# Shaping a nanobody against an archaeal HEAT repeat protein

Look first at a glycine in one of the target's helices. With no side chain, it leaves an open patch amid the greasy and charged residues of our site. The target is a HEAT repeat domain-containing protein from a Candidatus Bathyarchaeota archaeon, and the binder is a nanobody. Every structure here is computed, and every binding change reflects a model's assessment of the interface, not a measurement.

Here is the target: MEKWQEELLELIRNNQFREVVNRAVKIAKETGRYDEVARFLIGAGSGAGCRDEESAIMLIQEAEKIARDATVRDLARRAITVIRS

And here is our starting nanobody: EVQLQASGGGLVQPGGSLRLSCAASGITSDDYFTSWYRQAPGKQREVVATILEDDLTLYQDSVEGRFTISRDMAKNTVYLQMNSLKPEDTAVYFCNAITTDGTPKTYWGQGTQVTVSS

Co-folded model of the target and the binder:
């Protein structure tokens, strides 16, 4: 597990979802790993870490903005559709 | 066609352990998210554990420290190890997958019953 993944998971466990988004953006820019960070956010927003729809959408919408790969952006859009359905 | 099959449920006493398996077939990509869900009678389905890429894991607060999700890529199988089981863990357990290739779809397996009772 990489350091940036550990940092974001700790924020998720502490329900600090706005800070997850802020830190994810900085990490993506610093490391150049845009699509890796985006996929992390999609998984976290779609999974057990988020307690409500608002938090889940916050993470996944940021993943869509971060992503550079069209497939990852499309994954984010479809994950949002699943959550809102 | 993707098919998911959950198995390993049963009847156990409080404090007991069970290991659930979710065998996947038809998934041809490593780029997907897998979660375990549970649904008790009269309640909404809830997510209990998620495994991300690189085997990163997330848990619902009520099961963290007691449940462990893991994946065996060679077998296309995701596991849920459940320890220190409580009566409130009684539910039908389901696994799902969200694929990233082509048109993303959510797939649900048939559930497996877990009953925790004295």
């Amino acid at each position: 597990m990489e350091k940036w993944q550990e940092e974001l998971l700790e924020l998720i466990r502490n329900n600090q979802f706005r800070e997850v988004v802020n830190r994810a953006v900085k990490i993506a820019k610093e490391t150049g790993r845009y699509d890796e960070v985006a996929r992390f956010l999609i998984g976290a927003g779609s999974g057990a870490g988020c307690r409500d729809e608002e938090s889940a959408i916050m993470l996944i919408q940021e993943a869509e903005k971060i992503a550079r790969d069209a497939t990852v952006r499309d994954l984010a859009r479809r994950a949002i559709t699943v959550i809102r359905s | 066609e993707v098919q998911l099959q959950a198995s390993g449920g049963g009847l156990v006493q409080p404090g007991g352990s069970l290991r659930l398996s979710c065998a996947a077939s038809g998934i041809t990509s490593d780029d997907y998210f897998t979660s375990w869900y549970r649904q008790a009678p009269g309640k909404q389905r809830e997510v209990v554990a998620t495994i991300l890429e690189d085997d990163l894991t997330l848990y619902q607060d009520s099961v963290e420290g007691r449940f462990t999700i893991s994946r065996d890529m060679a077998k296309n199988t995701v596991y849920l190890q459940m320890n220190s089981l409580k009566p409130e863990d009684t539910a039908v357990y389901f696994c799902n997958a969200i694929t990233t290739d082509g048109t993303p779809k959510t797939y649900w397996g048939q559930g497996t019953q877990v009953t925790v009772s004295s």

Numbering is sequential along each chain, with no antibody scheme. At the outset, the binder's F33 and L52 cover that glycine, target G43, while its E53, D61 and E64 form salt bridges with target R39, R51 and R13. Each round makes substitutions in the working design, our best binder so far.

## Round 1

We begin with L58Y and G102D. In CDR2, L58 rests against target L9, A44 and G49, while G102 in CDR3 has no steady partner. Assessed against the target, the variant shows a large predicted loss in affinity.

The model cannot place it confidently. Tyrosine may be too bulky for leucine's seat, or aspartate may disturb CDR3. We keep the starting design.

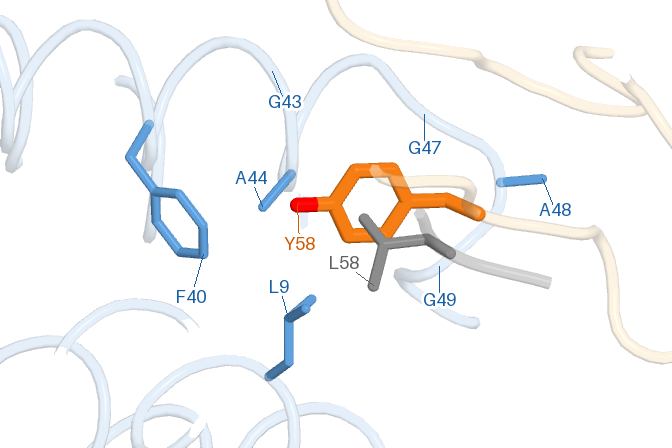
L58Y near target L9, A44 and G49, with the old side chain gray, the new one orange and target residues blue. These views use one predicted model apiece and draw its polar contacts as dashes; the description keeps to bonds found in a majority of the models.

## Round 2

Next come L52Y and T100I. L52 covers target G43, and T100 in CDR3 leans on target L75. With these in place, the binder is predicted to fall far short of the working design.

Again no reliable pose emerges. Both side chains grow, so crowding is plausible at either site. We keep neither.

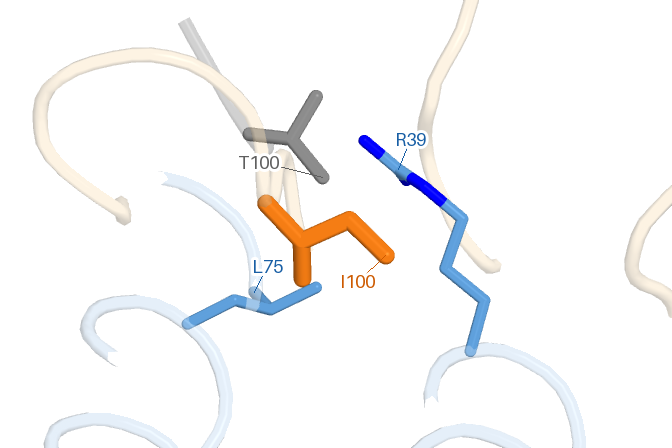
T100I overlaid on the earlier pose, near target R39 and L75.

## Round 3

Now take T28I and Y32F, at CDR1 positions with no steady hold on the target. Together they likely make a tighter binder.

I28 still has no partner, but F32 lies against target R39. Shedding the hydroxyl may help the ring settle along the arginine, though I28 could contribute indirectly. Both join the working design.

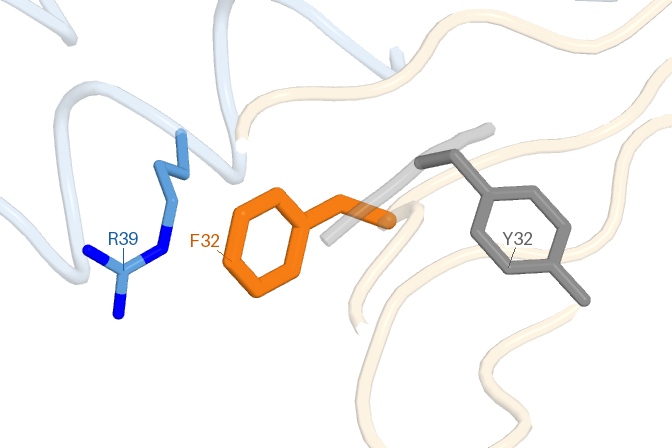
Y32F beside target R39.

## Round 4

We try L56I and T106R. In CDR2, L56 touches target M1, Q5 and F40, while T106 in CDR3 grazes target V82. Binding is expected to drop sharply.

The pose is too uncertain to read. Isoleucine moves a branch toward the backbone and arginine adds length and charge, but this pair alone cannot tell us which matters. The working design stands.

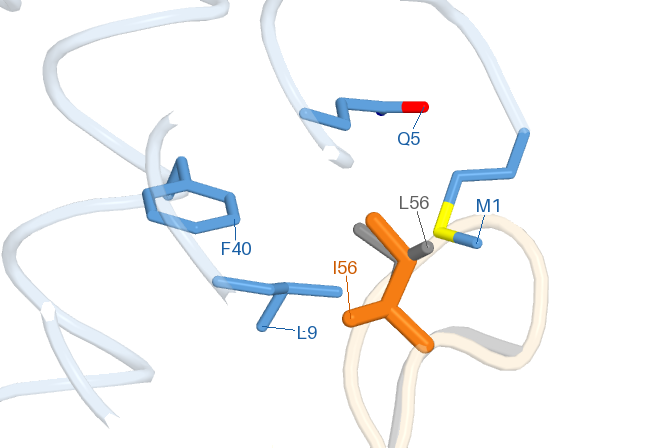
L56I overlaid on the earlier pose, among target M1, Q5, L9 and F40.

## Round 5

Here L56I comes with L52M, at the leucines facing target M1, Q5 and F40, and target G43, respectively. The variant shows a predicted gain in affinity.

M52 keeps G43 and reaches F40, while I56 adds L9 to its old partners. Flexible methionine and branched isoleucine seem to fill this greasy surface more completely. We adopt both, and suspicion for round 4 shifts toward T106R.

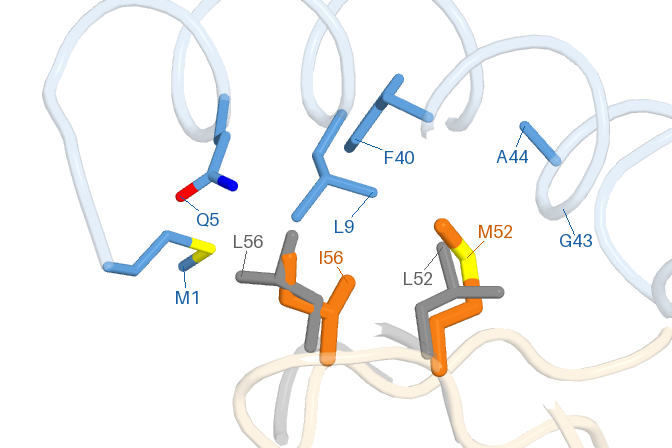
L56I and L52M against target M1, Q5, L9, F40 and G43.

## Round 6

Consider D31I and T106R. D31 in CDR1 has no steady partner, and T106 now rests on target V82. With these in place, the binder is predicted to underperform the working design.

I31 finds nothing to touch. R106 stays on V82, but the binder's T100 loses target L75, suggesting that arginine unsettles CDR3. We discard the pair.

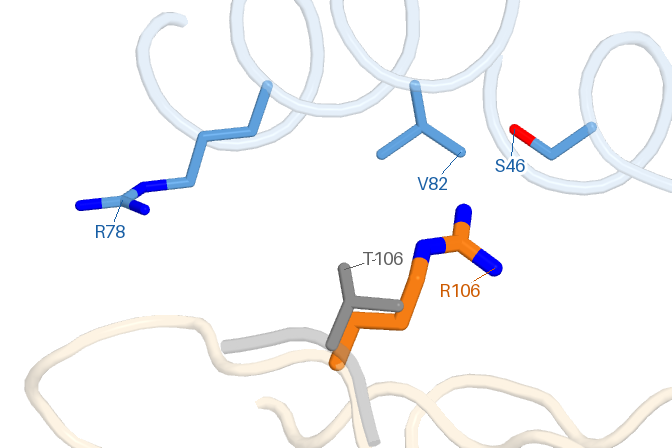
T106R near target S46, R78 and V82.

## Round 7

Now we make F32W and L58V. In the current model F32 touches target R39, I42, G43 and L75, and L58 sits on L9, A44 and G49. The pair likely makes a much looser binder.

W32 has no steady contact, and V58 only brushes L9, A48 and G49. The binder's F33 also loses target S46, and I56 loses M1 and L9. Tryptophan may be too large and valine too short, so we move on without them.

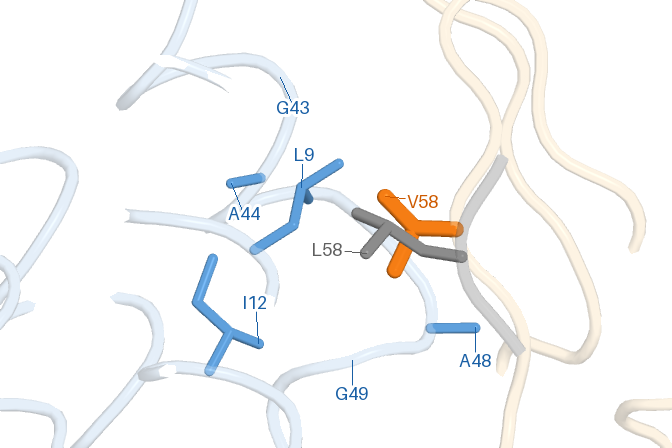
L58V facing target L9, A44, A48 and G49.

## Round 8

Next are S35G and L58W. S35 in CDR1 skims target S46 and G47, while L58 occupies its usual seat by L9, A44 and G49. Binding is expected to decrease steeply.

No dependable pose appears. As with tyrosine, a large ring may not fit at 58, though glycine could also loosen the binder's fold. Neither is retained.

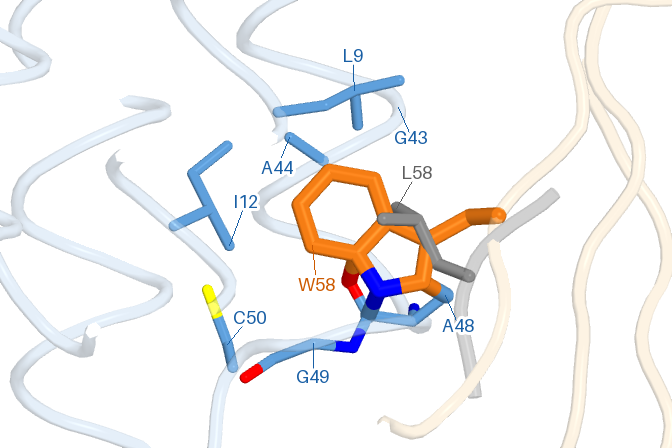
L58W near target L9, I12, A44 and G49.

## Round 9

This round combines T34M, I98F, T100A and P104A. T34 in CDR1 has no steady partner. In CDR3, I98 grazes target L75, T100 rests on it, and P104 touches D74 and L75 while its backbone hydrogen-bonds to R78. The variant shows a predicted gain in affinity.

F98 spreads across target L75, A79 and V82. A100 only brushes T71 and L75, A104 preserves proline's contacts, and M34 makes none. The binder's G102 gains a backbone hydrogen bond to target T71, and E53 nestles against R39, although F33 loses S46.

Perhaps the ring covers the hydrophobic helix face while the alanines let the loop settle, but we cannot divide the credit. All four carry forward.

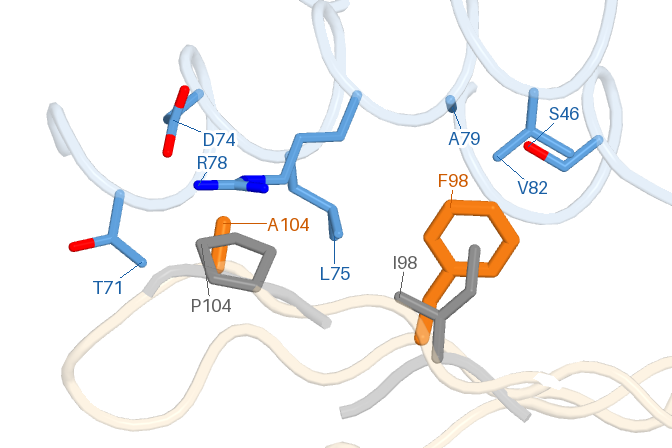
P104A and I98F along target D74, L75, R78, A79 and V82.

## Round 10

We turn to K105R and T106R in CDR3. K105 lightly touches target L75 and R78, and T106 skims R78 and V82. With both arginines in place, the binder is predicted to trail the working design by a wide margin.

R105 loses steady contact, while R106 rests on V82 and A104 on R78. The binder's F33 leaves L75, and its framework R45 loses hydrogen bonds to target S85 and the V82 backbone. Bulky positive groups near R45 and target R78 may displace this edge. We keep neither.

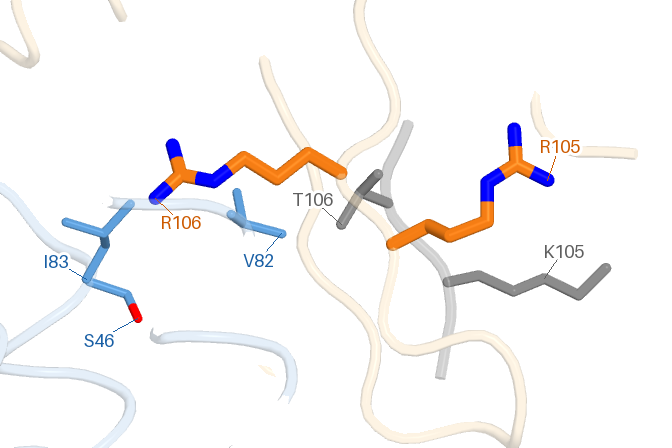
T106R and K105R near target S46, V82 and I83, with the old binder overlaid on the new pose.

## Round 11

Now T106R accompanies D54G. D54 in CDR2 hydrogen-bonds to target Q5, and T106 lies lightly on R78 and V82. These likely make a far looser binder.

Glycine gives up the Q5 bond. R106 again sits on V82, while the hydrogen bonds from the binder's R45 and G102 disappear. Polar anchors seem to fail on both sides of the interface, and the working design stays.

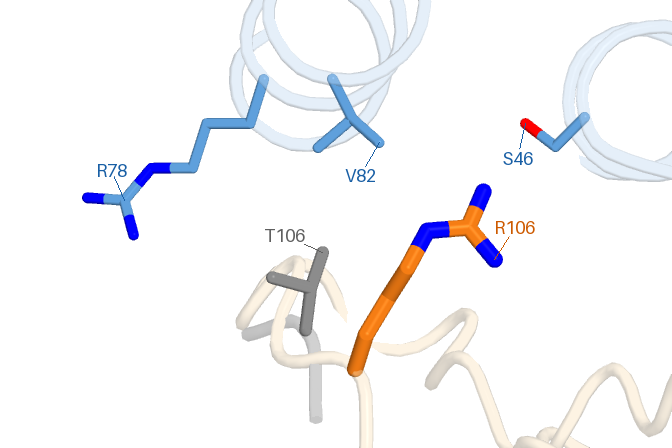
T106R beside target S46, R78 and V82.

## Round 12

Let us pair D54G with K105R, changing the partner of target Q5 and the lysine skimming L75 and R78. Binding is expected to decrease.

Neither new residue holds a contact, F33 leaves L75, and R45 loses its bonds. Each substitution fared worse alongside T106R, which suggests that arginine at 106 is especially costly. This pair goes too.

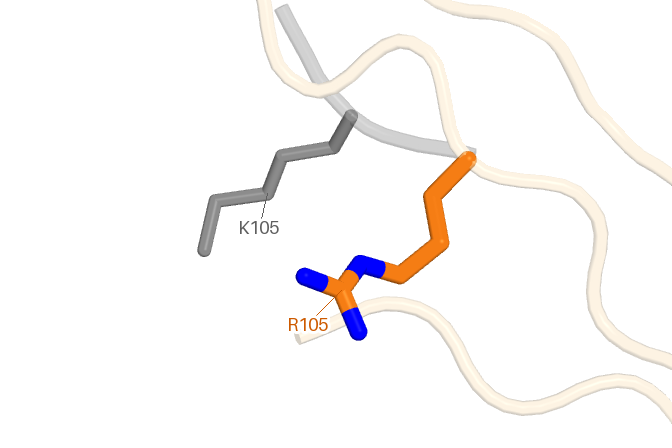
K105R, with the old binder overlaid on the new pose and no target residue close enough to draw.

## Round 13

In CDR3 we try D101T and G102P. D101 has no steady partner, and G102's backbone bonds to target T71. The variant shows essentially no predicted change in affinity.

T101 remains unengaged, and P102 only grazes T71. A new contact between F98 and target S46 may offset the lost bond, or that bond may matter little. We stay with the working design.

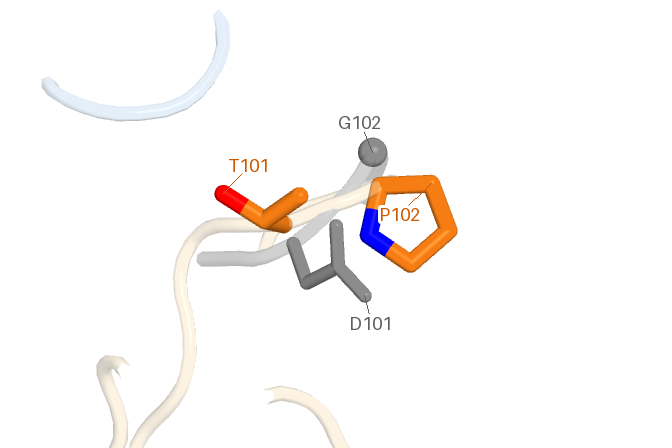
G102P and D101T, with no target residue close enough to draw.

## Round 14

Back in CDR2, we make E53W and L58I. E53 lies against target R39 and forms a salt bridge with it, while L58 touches L9, A44, A48 and G49. The binder is predicted to perform far below the working design.

W53 still lies on R39 but cannot pair with its charge, and the binder's D31 picks up a salt bridge there. I58 loses G49, and F33 loses L75. The replacement bridge apparently cannot make up for the altered fit, so we drop both.

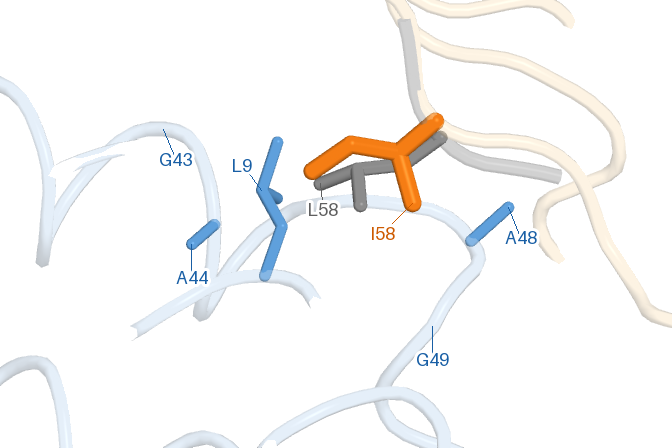
L58I among target L9, A44, A48 and G49.

## Round 15

Take I56F, L58S, G102S and K105R together. I56 touches target M1, Q5, L9 and F40, and L58 covers L9, A44, A48 and G49. G102 bonds to T71, and K105 brushes L75 and R78. The set likely makes a much looser binder.

The model finds no convincing pose. A rigid ring at 56 and a small polar group at 58 could spoil the hydrophobic fit, but no substitution is isolated. None carries forward.

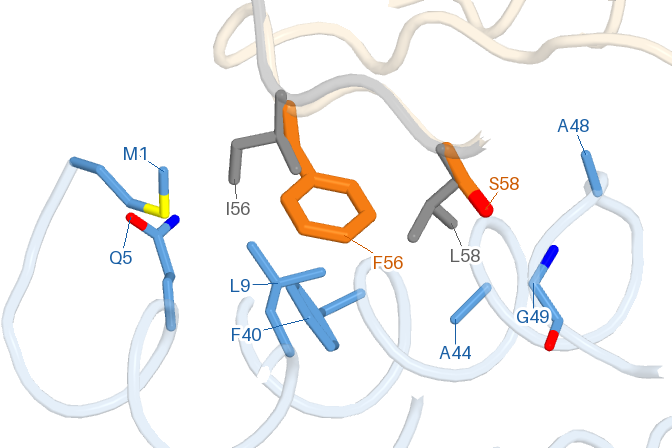
I56F and L58S overlaid on the earlier pose, near target M1, L9, F40, A44 and G49.

## Round 16

We try T99L and T103S, at CDR3 threonines that skim target L75 and T71, respectively. Binding is expected to decrease.

L99 still only grazes L75, and S103 now brushes R78. The binder's L58 gains target I12, A100's backbone bonds to R39, and A104 leans on R78. Yet F33 leaves L75 and R45 loses its bonds, which may outweigh those additions. The working design is unchanged.

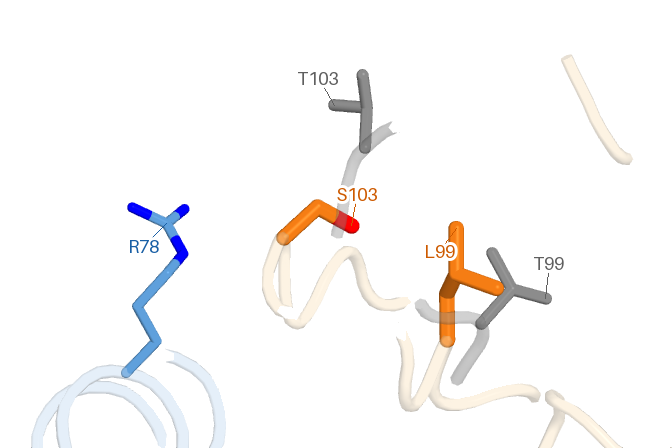
T103S and T99L near target R78, with the old binder overlaid on the new pose.

## What this target wants

Our best design comes from round 9 and carries T28I, Y32F, T34M, L52M, L56I, I98F, T100A and P104A. Its modelled interface is confident, and it is predicted to bind far better than the start.

Here is its sequence: EVQLQASGGGLVQPGGSLRLSCAASGIISDDFFMSWYRQAPGKQREVVATIMEDDITLYQDSVEGRFTISRDMAKNTVYLQMNSLKPEDTAVYFCNAFTADGTAKTYWGQGTQVTVSS

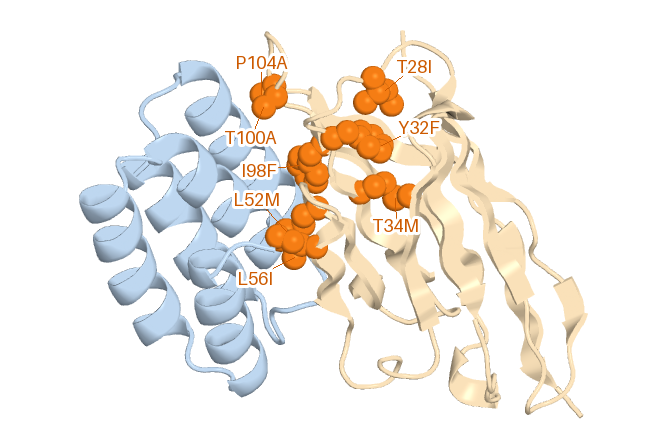
The final complex, with the target pale blue, the binder pale orange and side chains that differ from the start as orange spheres.

The predictions favor a closely fitted hydrophobic center. The binder's F33 covers target I42, G43 and L75, flexible M52 reaches F40, and aliphatic I56 and L58 share L9. Framework V47 and CDR2's T50 meet the target's G47 and A48. Aromatic F98 spans L75, A79 and V82, with small residues at 100 and 104 and framework W108 also on V82. Phenylalanine at 32 accompanies a predicted gain, although it is not among the final steady contacts.

Around that center, the models favor acidic E53, D61 and E64 facing target R39, R51 and R13, with D54 bonding to Q5 and R45 to V82 and S85.

They argue against arginine at 105 or 106, glycine at 54, and larger rings at 32 or 52. Above all, they favor leucine at 58, where every replacement, whether larger, smaller or differently branched, comes with a large predicted loss. Because substitutions always arrive in groups, each of these preferences remains an inference.